Designing a nanobody against a Campylobacter protein

How does a binder grip a surface where charged helical side chains lie beside a short, greasy strand? Polar groups give up water reluctantly unless offered a partner, while hydrocarbon needs a neighbour of matching shape. This is the problem posed by our target, a large polyvalent protein-associated domain-containing protein from an unclassified Campylobacter.

The target sequence: MSLKNKLITNKNNNLKALITNSTIGKISSTKAIEKSLKNGFSEIEHFRTGKHLKELFENAILISENKDKNINIFRFNSNFIINDKNANALLTLKQIIDKDKNVIYSLELENLTSSL

The starting nanobody, 125 residues long: QVQLVESGGGLVQAGGSLRLACIASGRTSSIYAMAWFRQAPGKEREFVAAILWNTGTTYYGESVKGRFTISRDNAKNTVYLQMNRLKPEDTAVYFCAAATTYSIDPDRPSNYDFWGQGTQVTVSS

Structure prediction before any mutation:
Amino acid sequence: MSLKNKLITNKNNNLKALITNSTIGKISSTKAIEKSLKNGFSEIEHFRTGKHLKELFENAILISENKDKNINIFRFNSNFIINDKNANALLTLKQIIDKDKNVIYSLELENLTSSL
Amino acid sequence: QVQLVESGGGLVQAGGSLRLACIASGRTSSIYAMAWFRQAPGKEREFVAAILWNTGTTYYGESVKGRFTISRDNAKNTVYLQMNRLKPEDTAVYFCAAATTYSIDPDRPSNYDFWGQGTQVTVSS
Repeated sequence: MSLKNKLITNKNNNLKALITNSTIGKISSTKAIEKSLKNGFSEIEHFRTGKHLKELFENAILISENKDKNINIFRFNSNFIINDKNANALLTLKQIIDKDKNVIYSLELENLTSSL
Repeated sequence: QVQLVESGGGLVQAGGSLRLACIASGRTSSIYAMAWFRQAPGKEREFVAAILWNTGTTYYGESVKGRFTISRDNAKNTVYLQMNRLKPEDTAVYFCAAATTYSIDPDRPSNYDFWGQGTQVTVSS
């Protein structure tokens, strides 16, 4: 709710992203939760990761840039520690075009994996 | 190896202010975050505040939110803790800590690799 108009800037390449209703909805989905569970993270750890997407994106490293039907998709890796475990967040930026034709990106947590 | 030296502690009357500084030296390029913790006699170490080195993002313990401000000067490898409206319950040894990896849990002492020796803050009534 209060995340509107909060642009988050990646410090490595200056791309900007928003936390949107889609961001929150995807984190809360059964599919996303089950994926994190399969990767060895609890439901609590999954939601705690989602709560910190701002910090995770700010220092994330771009790993790929693709286009799908004229929509840019960027993927980032972000390494971090949660509950004394080394983890990686795979973050996706999906392009949104607003009414003023500005290019804006919605931030998504695509995958949460262990990193050794 | 990172070494941390705190300064700025002392005796102050309730309602007063103090500013703590923590100077980092050694392999400071590895620092991801710095934090302040405090410990009163007979109590567990309590999280006070943390700051991420690259982004400037700050975190505060509930007991100090709105009264204390953490800030940084990356050029001097120094972190500051401005403490306003001090209360007798703020009396403690204040420790500076540094971490080399981002942790989603900034309030856990186990996530900090390097610690200073501490500086005493005493708030009289």

All structures and outcomes here are computed, and none has been checked by experiment. Numbering runs sequentially along each chain, with no antibody scheme. Residues belong to the binder unless assigned to the target, and CDR1, CDR2 and CDR3 are its binding loops. Each mutant is built on and compared with the current lead, initially the starting design, which has no reliable modelled position on the target.

What does Y102L do to predicted binding?

Result: Decline. This CDR3 mutation trades an aromatic ring and its hydroxyl for a smaller aliphatic group. Neither version docks convincingly, so contacts cannot explain the loss.

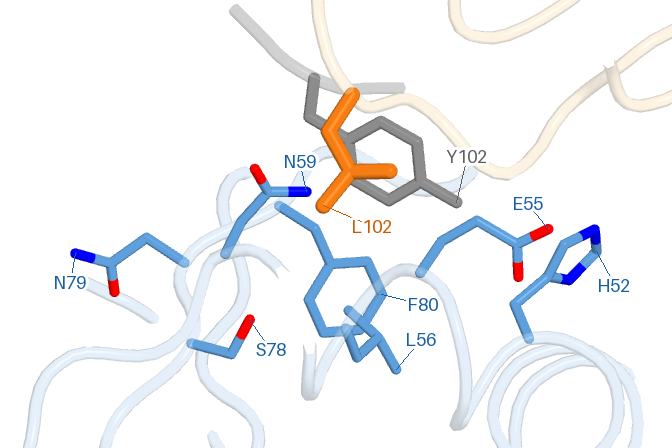
Y102L, with the old side chain gray, the new one orange, and target residues including H52, E55, L56 and F80 blue. Throughout, dashed lines are the polar contacts of just the one model drawn; the text goes by what most predictions agree on, which may be fewer bonds.

Does T55R+N111D weaken the interaction?

Result: Yes, the predicted interaction weakens. The pair adds a positive charge to CDR2 and a negative one to CDR3. Without a dependable complex, we cannot say what either charge meets.

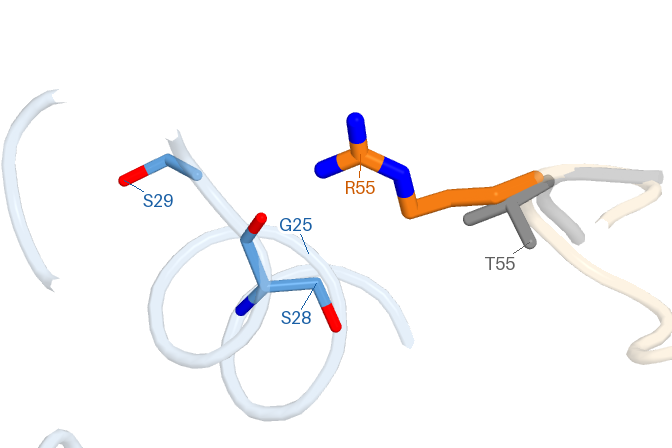
T55R near target G25, S28 and S29, with the old binder overlaid on the new pose.

Before we put S103L on an order sheet, does it hurt binding?

Result: Yes, computed binding suffers. Replacing a small hydroxyl side chain with leucine makes CDR3 greasier, but the binder's placement stays uncertain. We keep the starting design.

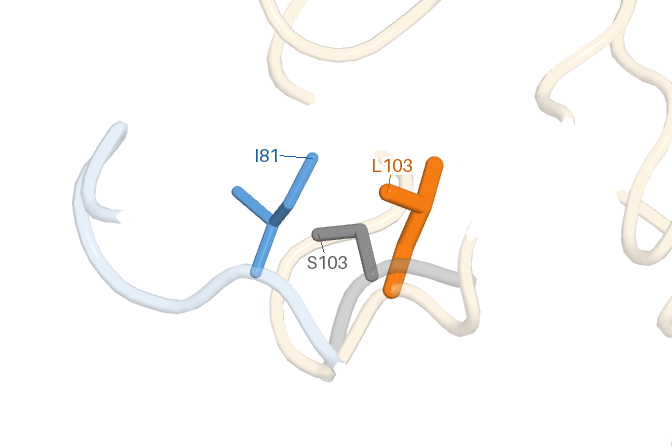
S103L beside target I81.

Should I104L go into affinity maturation?

Result: Yes, it is predicted to boost binding, and this mutant becomes the current lead. A credible complex now appears. In CDR3, L104 nestles against target R48, H52, F80 and I82, spanning helix and strand, while its backbone hydrogen-bonds to target R48 and to the backbone of target I81.

Leucine and isoleucine are isomers, so the likely explanation is shape. Moving the branch one carbon away from the backbone may let the side chain fit while the main chain lines up with the target strand.

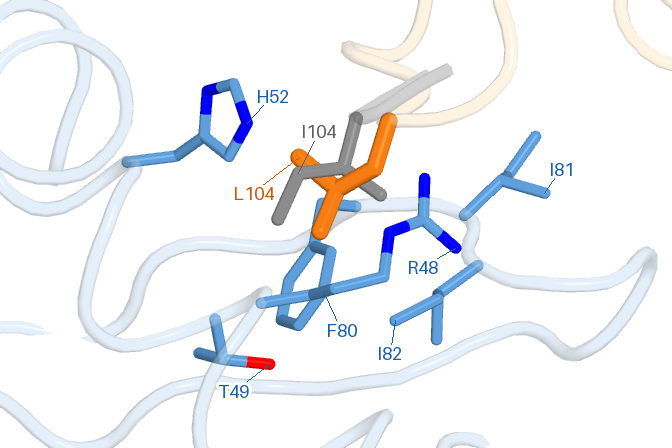
I104L among target R48, T49, H52, F80, I81 and I82.

Does R108N tend to improve binding or spoil it?

Result: It seems to do neither in the prediction. R108 in CDR3 hydrogen-bonds to target N83 and forms a salt bridge with target D84, whereas asparagine makes a hydrogen bond to that aspartate. A neutral polar partner may be enough for this target loop. The current lead keeps arginine.

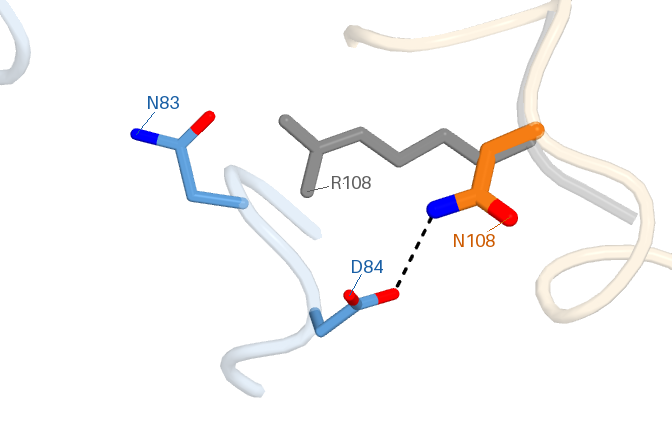
R108N beside target N83 and D84.

Will the target be bound less tightly after T57S+T101I+N111S?

Result: No, about equally tightly, as modelled. Position 57 in CDR2 has no lasting contact before or after. In CDR3, I101 rests on target F80 and I81 as threonine does, and S111 gives up asparagine's faint touch on target I81 and D84. Elsewhere, N54 loses a hydrogen bond to target N59. Small gains and losses may cancel, and the set is not adopted.

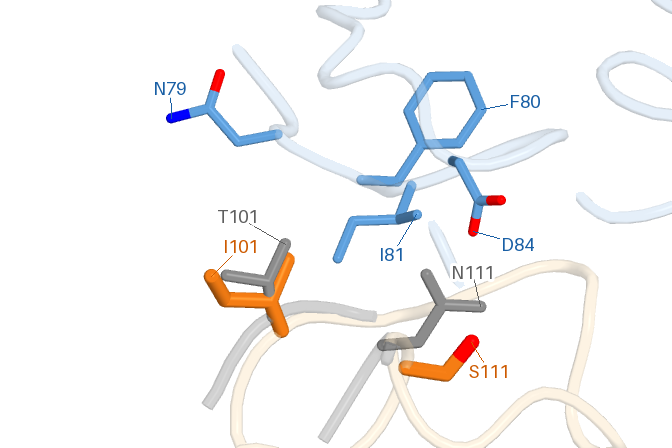
T101I and N111S with target N79, F80, I81 and D84.

What verdict describes the expected effect of D105P on binding?

Result: Decline, and a large one. D105 in CDR3 forms a salt bridge with target R48 and a hydrogen bond to the backbone of target N83. Proline's side chain can do neither, and the mutant has no trustworthy docking. Both the missing carboxylate and the constrained backbone next to L104 could contribute.

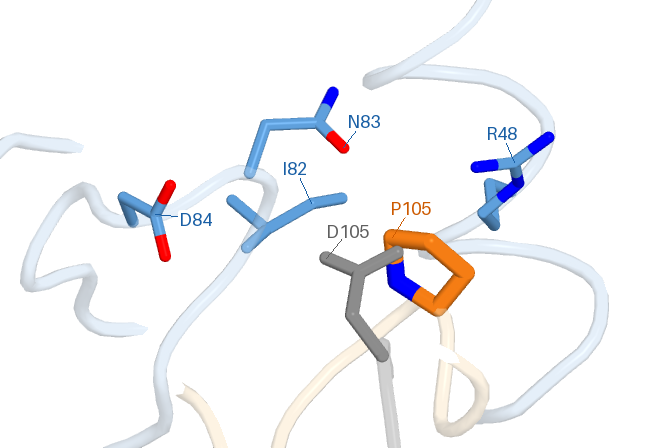
D105P with target R48, I82, N83 and D84.

Does T101I+P106L weaken the hold on the target?

Result: Yes, the predicted hold weakens. In the current lead, T101 lies against target F80 and I81, while P106 has no regular partner. The mutant cannot be placed reliably. Since T101I is tolerated in the earlier combination, leucine at 106 is a suspect, but it is not tested alone.

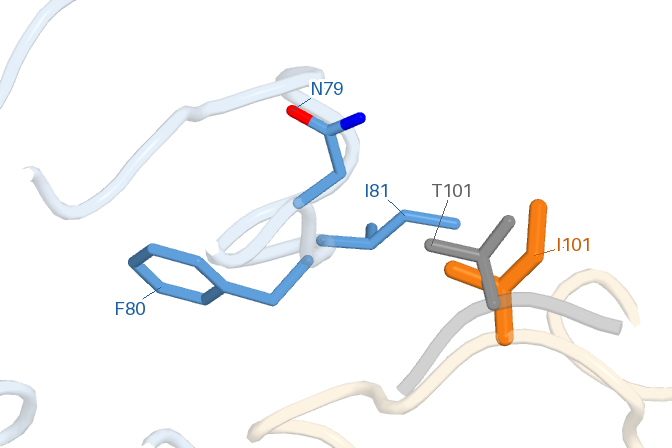
T101I near target N79, F80 and I81.

Suppose we order Y32T+T101I+N111S: does binding suffer?

Result: No, the set is predicted to help, and all three mutations enter the current lead. In CDR1, Y32 touches and hydrogen-bonds to target N59, and the shorter threonine loses that contact. I101 still meets target F80 and I81, plausibly a better match for pure hydrocarbon, while S111 stays clear of the target.

The contacts do not readily explain the gain. The earlier neutral triple also contains T101I+N111S, so the difference could come from introducing T32, retaining T57, or both.

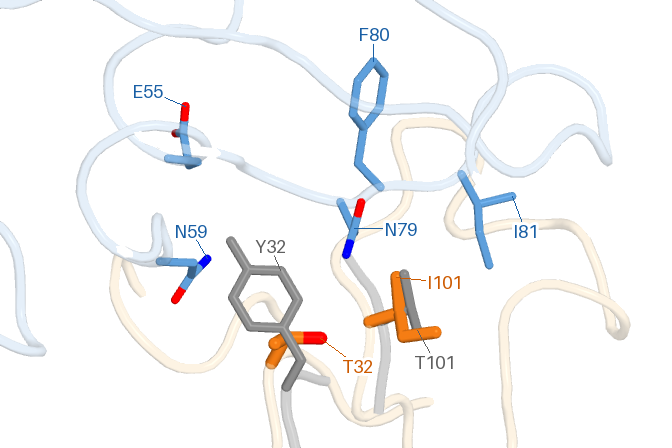
T101I and Y32T with target E55, N59, N79, F80 and I81.

Does I101V+Y102F+S103Q belong in a maturation round?

Result: No, it severely undermines computed binding, and the complex becomes uncertain. Valine trims the side chain lying on target F80 and I81. Phenylalanine removes the hydroxyl from Y102, which sits against target E55 and L56 and pairs its backbone with target I81. Glutamine enlarges a residue that only grazes target I81. With three neighbours changed together, we cannot assign the blame.

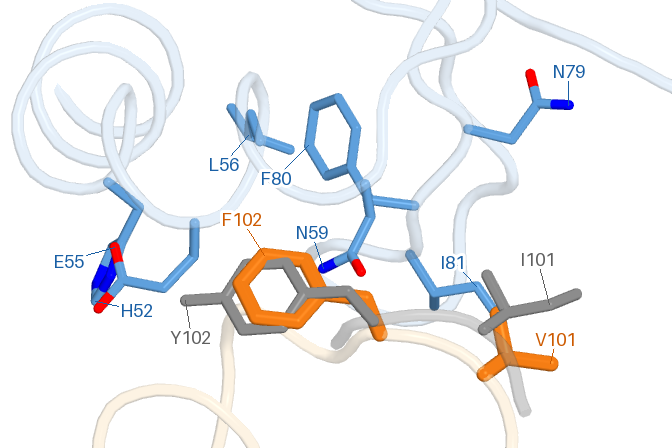
Y102F and I101V with target residues including E55, L56, F80 and I81.

Would you expect T100K to improve binding or spoil it?

Result: Neither, according to the prediction. This CDR3 position makes no sustained target contact as threonine or lysine, so the added charge probably stays in water. T100 remains.

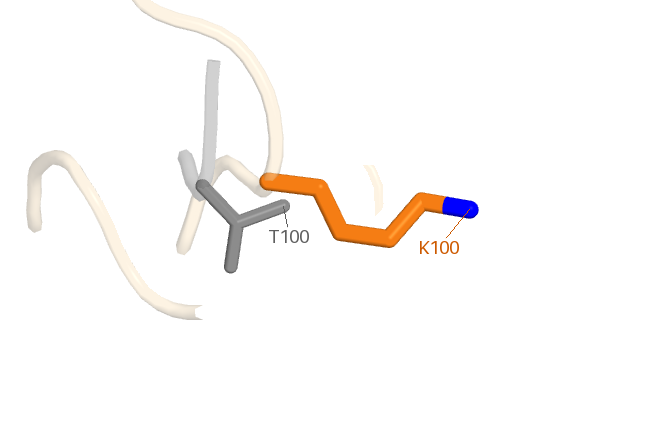
T100K, with no target residue close enough to draw.

Is the target held less tightly after Y102H+L104M?

Result: Yes, less tightly in the model. Both positions keep their backbone hydrogen bonds, but the side-chain packing shifts. The smaller H102 retains target E55 and loses target L56. M104 keeps target H52, F80 and I82, and trades packing against target R48 for target T49 and L56. Backbone pairing alone evidently does not preserve the fit, although either mutation could be responsible.

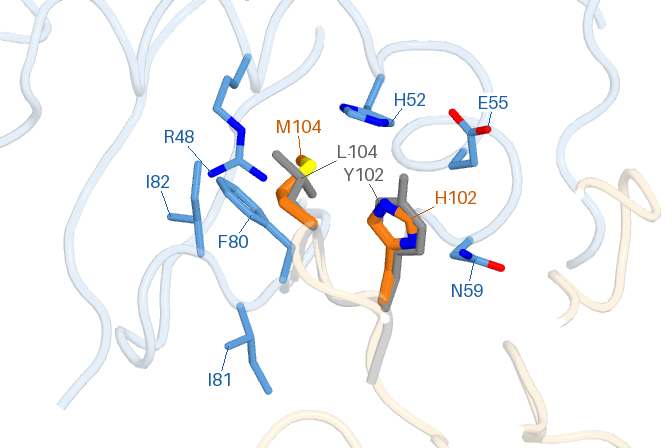
L104M and Y102H with target residues including R48, H52, E55, F80 and I82.

What is the predicted consequence of A33P+G56E?

Result: Improvement, and by a wide margin, so both join the current lead. Position 33 in CDR1 has no persistent target contact either way. In CDR2, glycine 56 has none, and its replacement only brushes target K54, though their charges are complementary.

The more conspicuous change is at W53, which now presses against target K11 and E55 and hydrogen-bonds to target E58. Adding proline and removing glycine both restrict backbone freedom, so the pair may settle the loops in a way that presents this tryptophan. Their separate contributions are unknown.

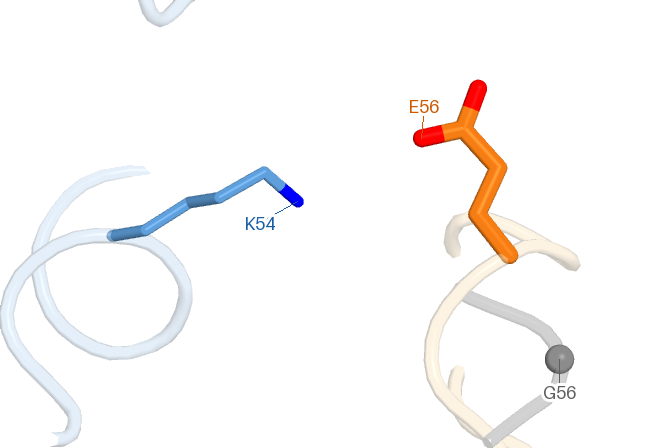
G56E beside target K54.

Does I101T+P106M loosen the interaction?

Result: No, the modelled interaction is essentially unaffected. T101 keeps target I81 but loses target F80, while S103 now settles against target I81, perhaps compensating. Methionine at 106, like proline, has no steady partner. Neither I101 nor P106 appears indispensable here, but the current lead retains both.

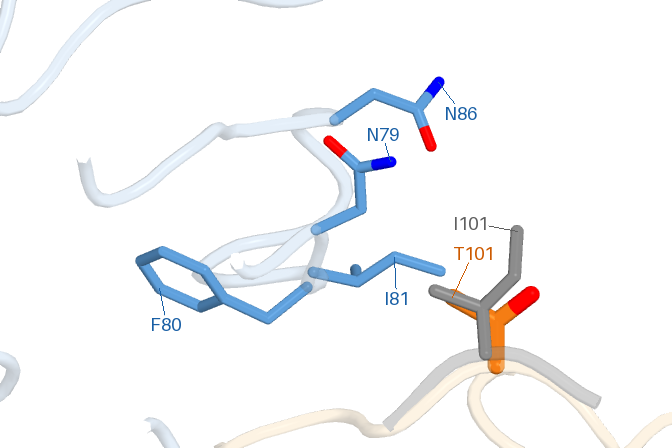
I101T with target N79, F80, I81 and N86.

Before ordering I101Y+L104R, should we expect it to hurt binding?

Result: Yes, predicted binding suffers badly, and no convincing complex remains. Tyrosine adds bulk where I101 meets target F80 and I81. Arginine brings a positive charge to leucine's place among target F80, I82, H52 and the already positive R48. Charge burial and repulsion are plausible causes, though crowding at 101 may also matter.

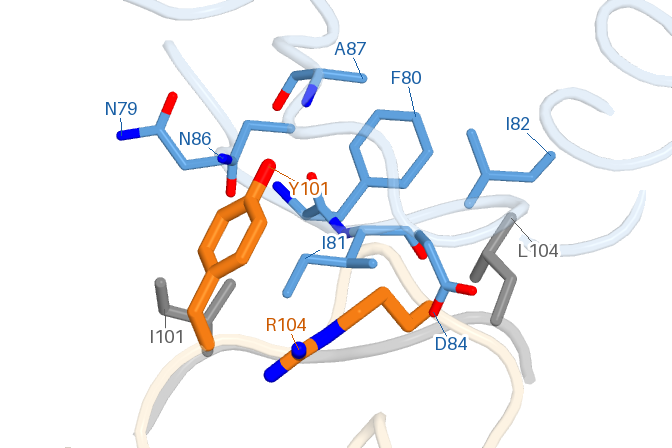
L104R and I101Y overlaid on the earlier design's pose, with target residues including F80, I81, I82 and D84.

Should we take N54Y+E56R+Y102I into maturation?

Result: No, it sharply undermines expected binding and leaves the docking unresolved. The set replaces N54, now hydrogen-bonded to target E58, reverses the charge near target K54, and removes the ring lying against target E55 and L56. Any of these could be costly, and this mutant does not separate them.

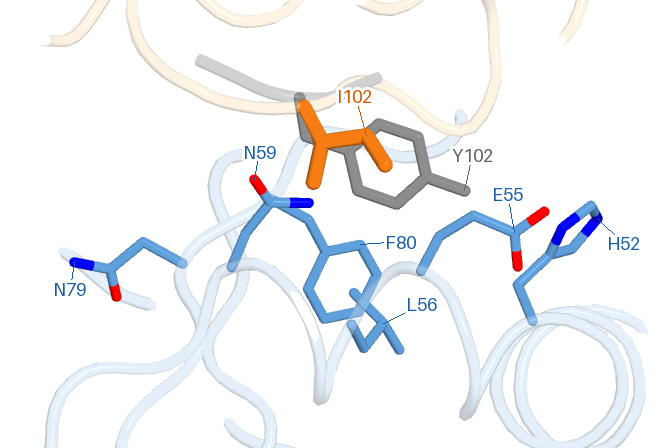
Y102I with target H52, E55, L56, N59, N79 and F80.

The best design overall therefore carries Y32T+A33P+G56E+T101I+I104L+N111S. It is predicted to bind far better than the start, with moderate confidence in the modelled interface.

Its sequence: QVQLVESGGGLVQAGGSLRLACIASGRTSSITPMAWFRQAPGKEREFVAAILWNTETTYYGESVKGRFTISRDNAKNTVYLQMNRLKPEDTAVYFCAAATIYSLDPDRPSSYDFWGQGTQVTVSS

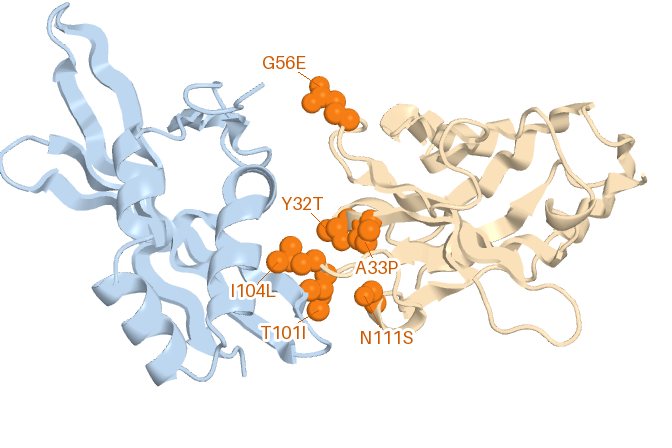
The final complex, with the target pale blue, the binder pale orange, and side chains that differ from the start as orange spheres.

So what does this target want from a binder? The predictions favor a CDR3 whose backbone pairs with target I81 through positions 102 and 104. They favor leucine at 104 between helix and strand, tyrosine at 102 against target E55 and L56, and aspartate at 105 facing target R48. Position 101 accepts isoleucine or threonine, while polar residues at 108 and 110 meet the target loop around D84.

Along the target helix, the favored design uses CDR2. L52 and W53 supply packing, W53 and N54 hydrogen-bond to target E58, and T57 does so to target E55. P33 and E56 are favored as a pair despite making little direct contact.

The predictions argue against isoleucine at 104 and proline at 105. With less certainty about the individual cause, they also disfavor combinations that replace Y102 or put methionine or arginine at 104.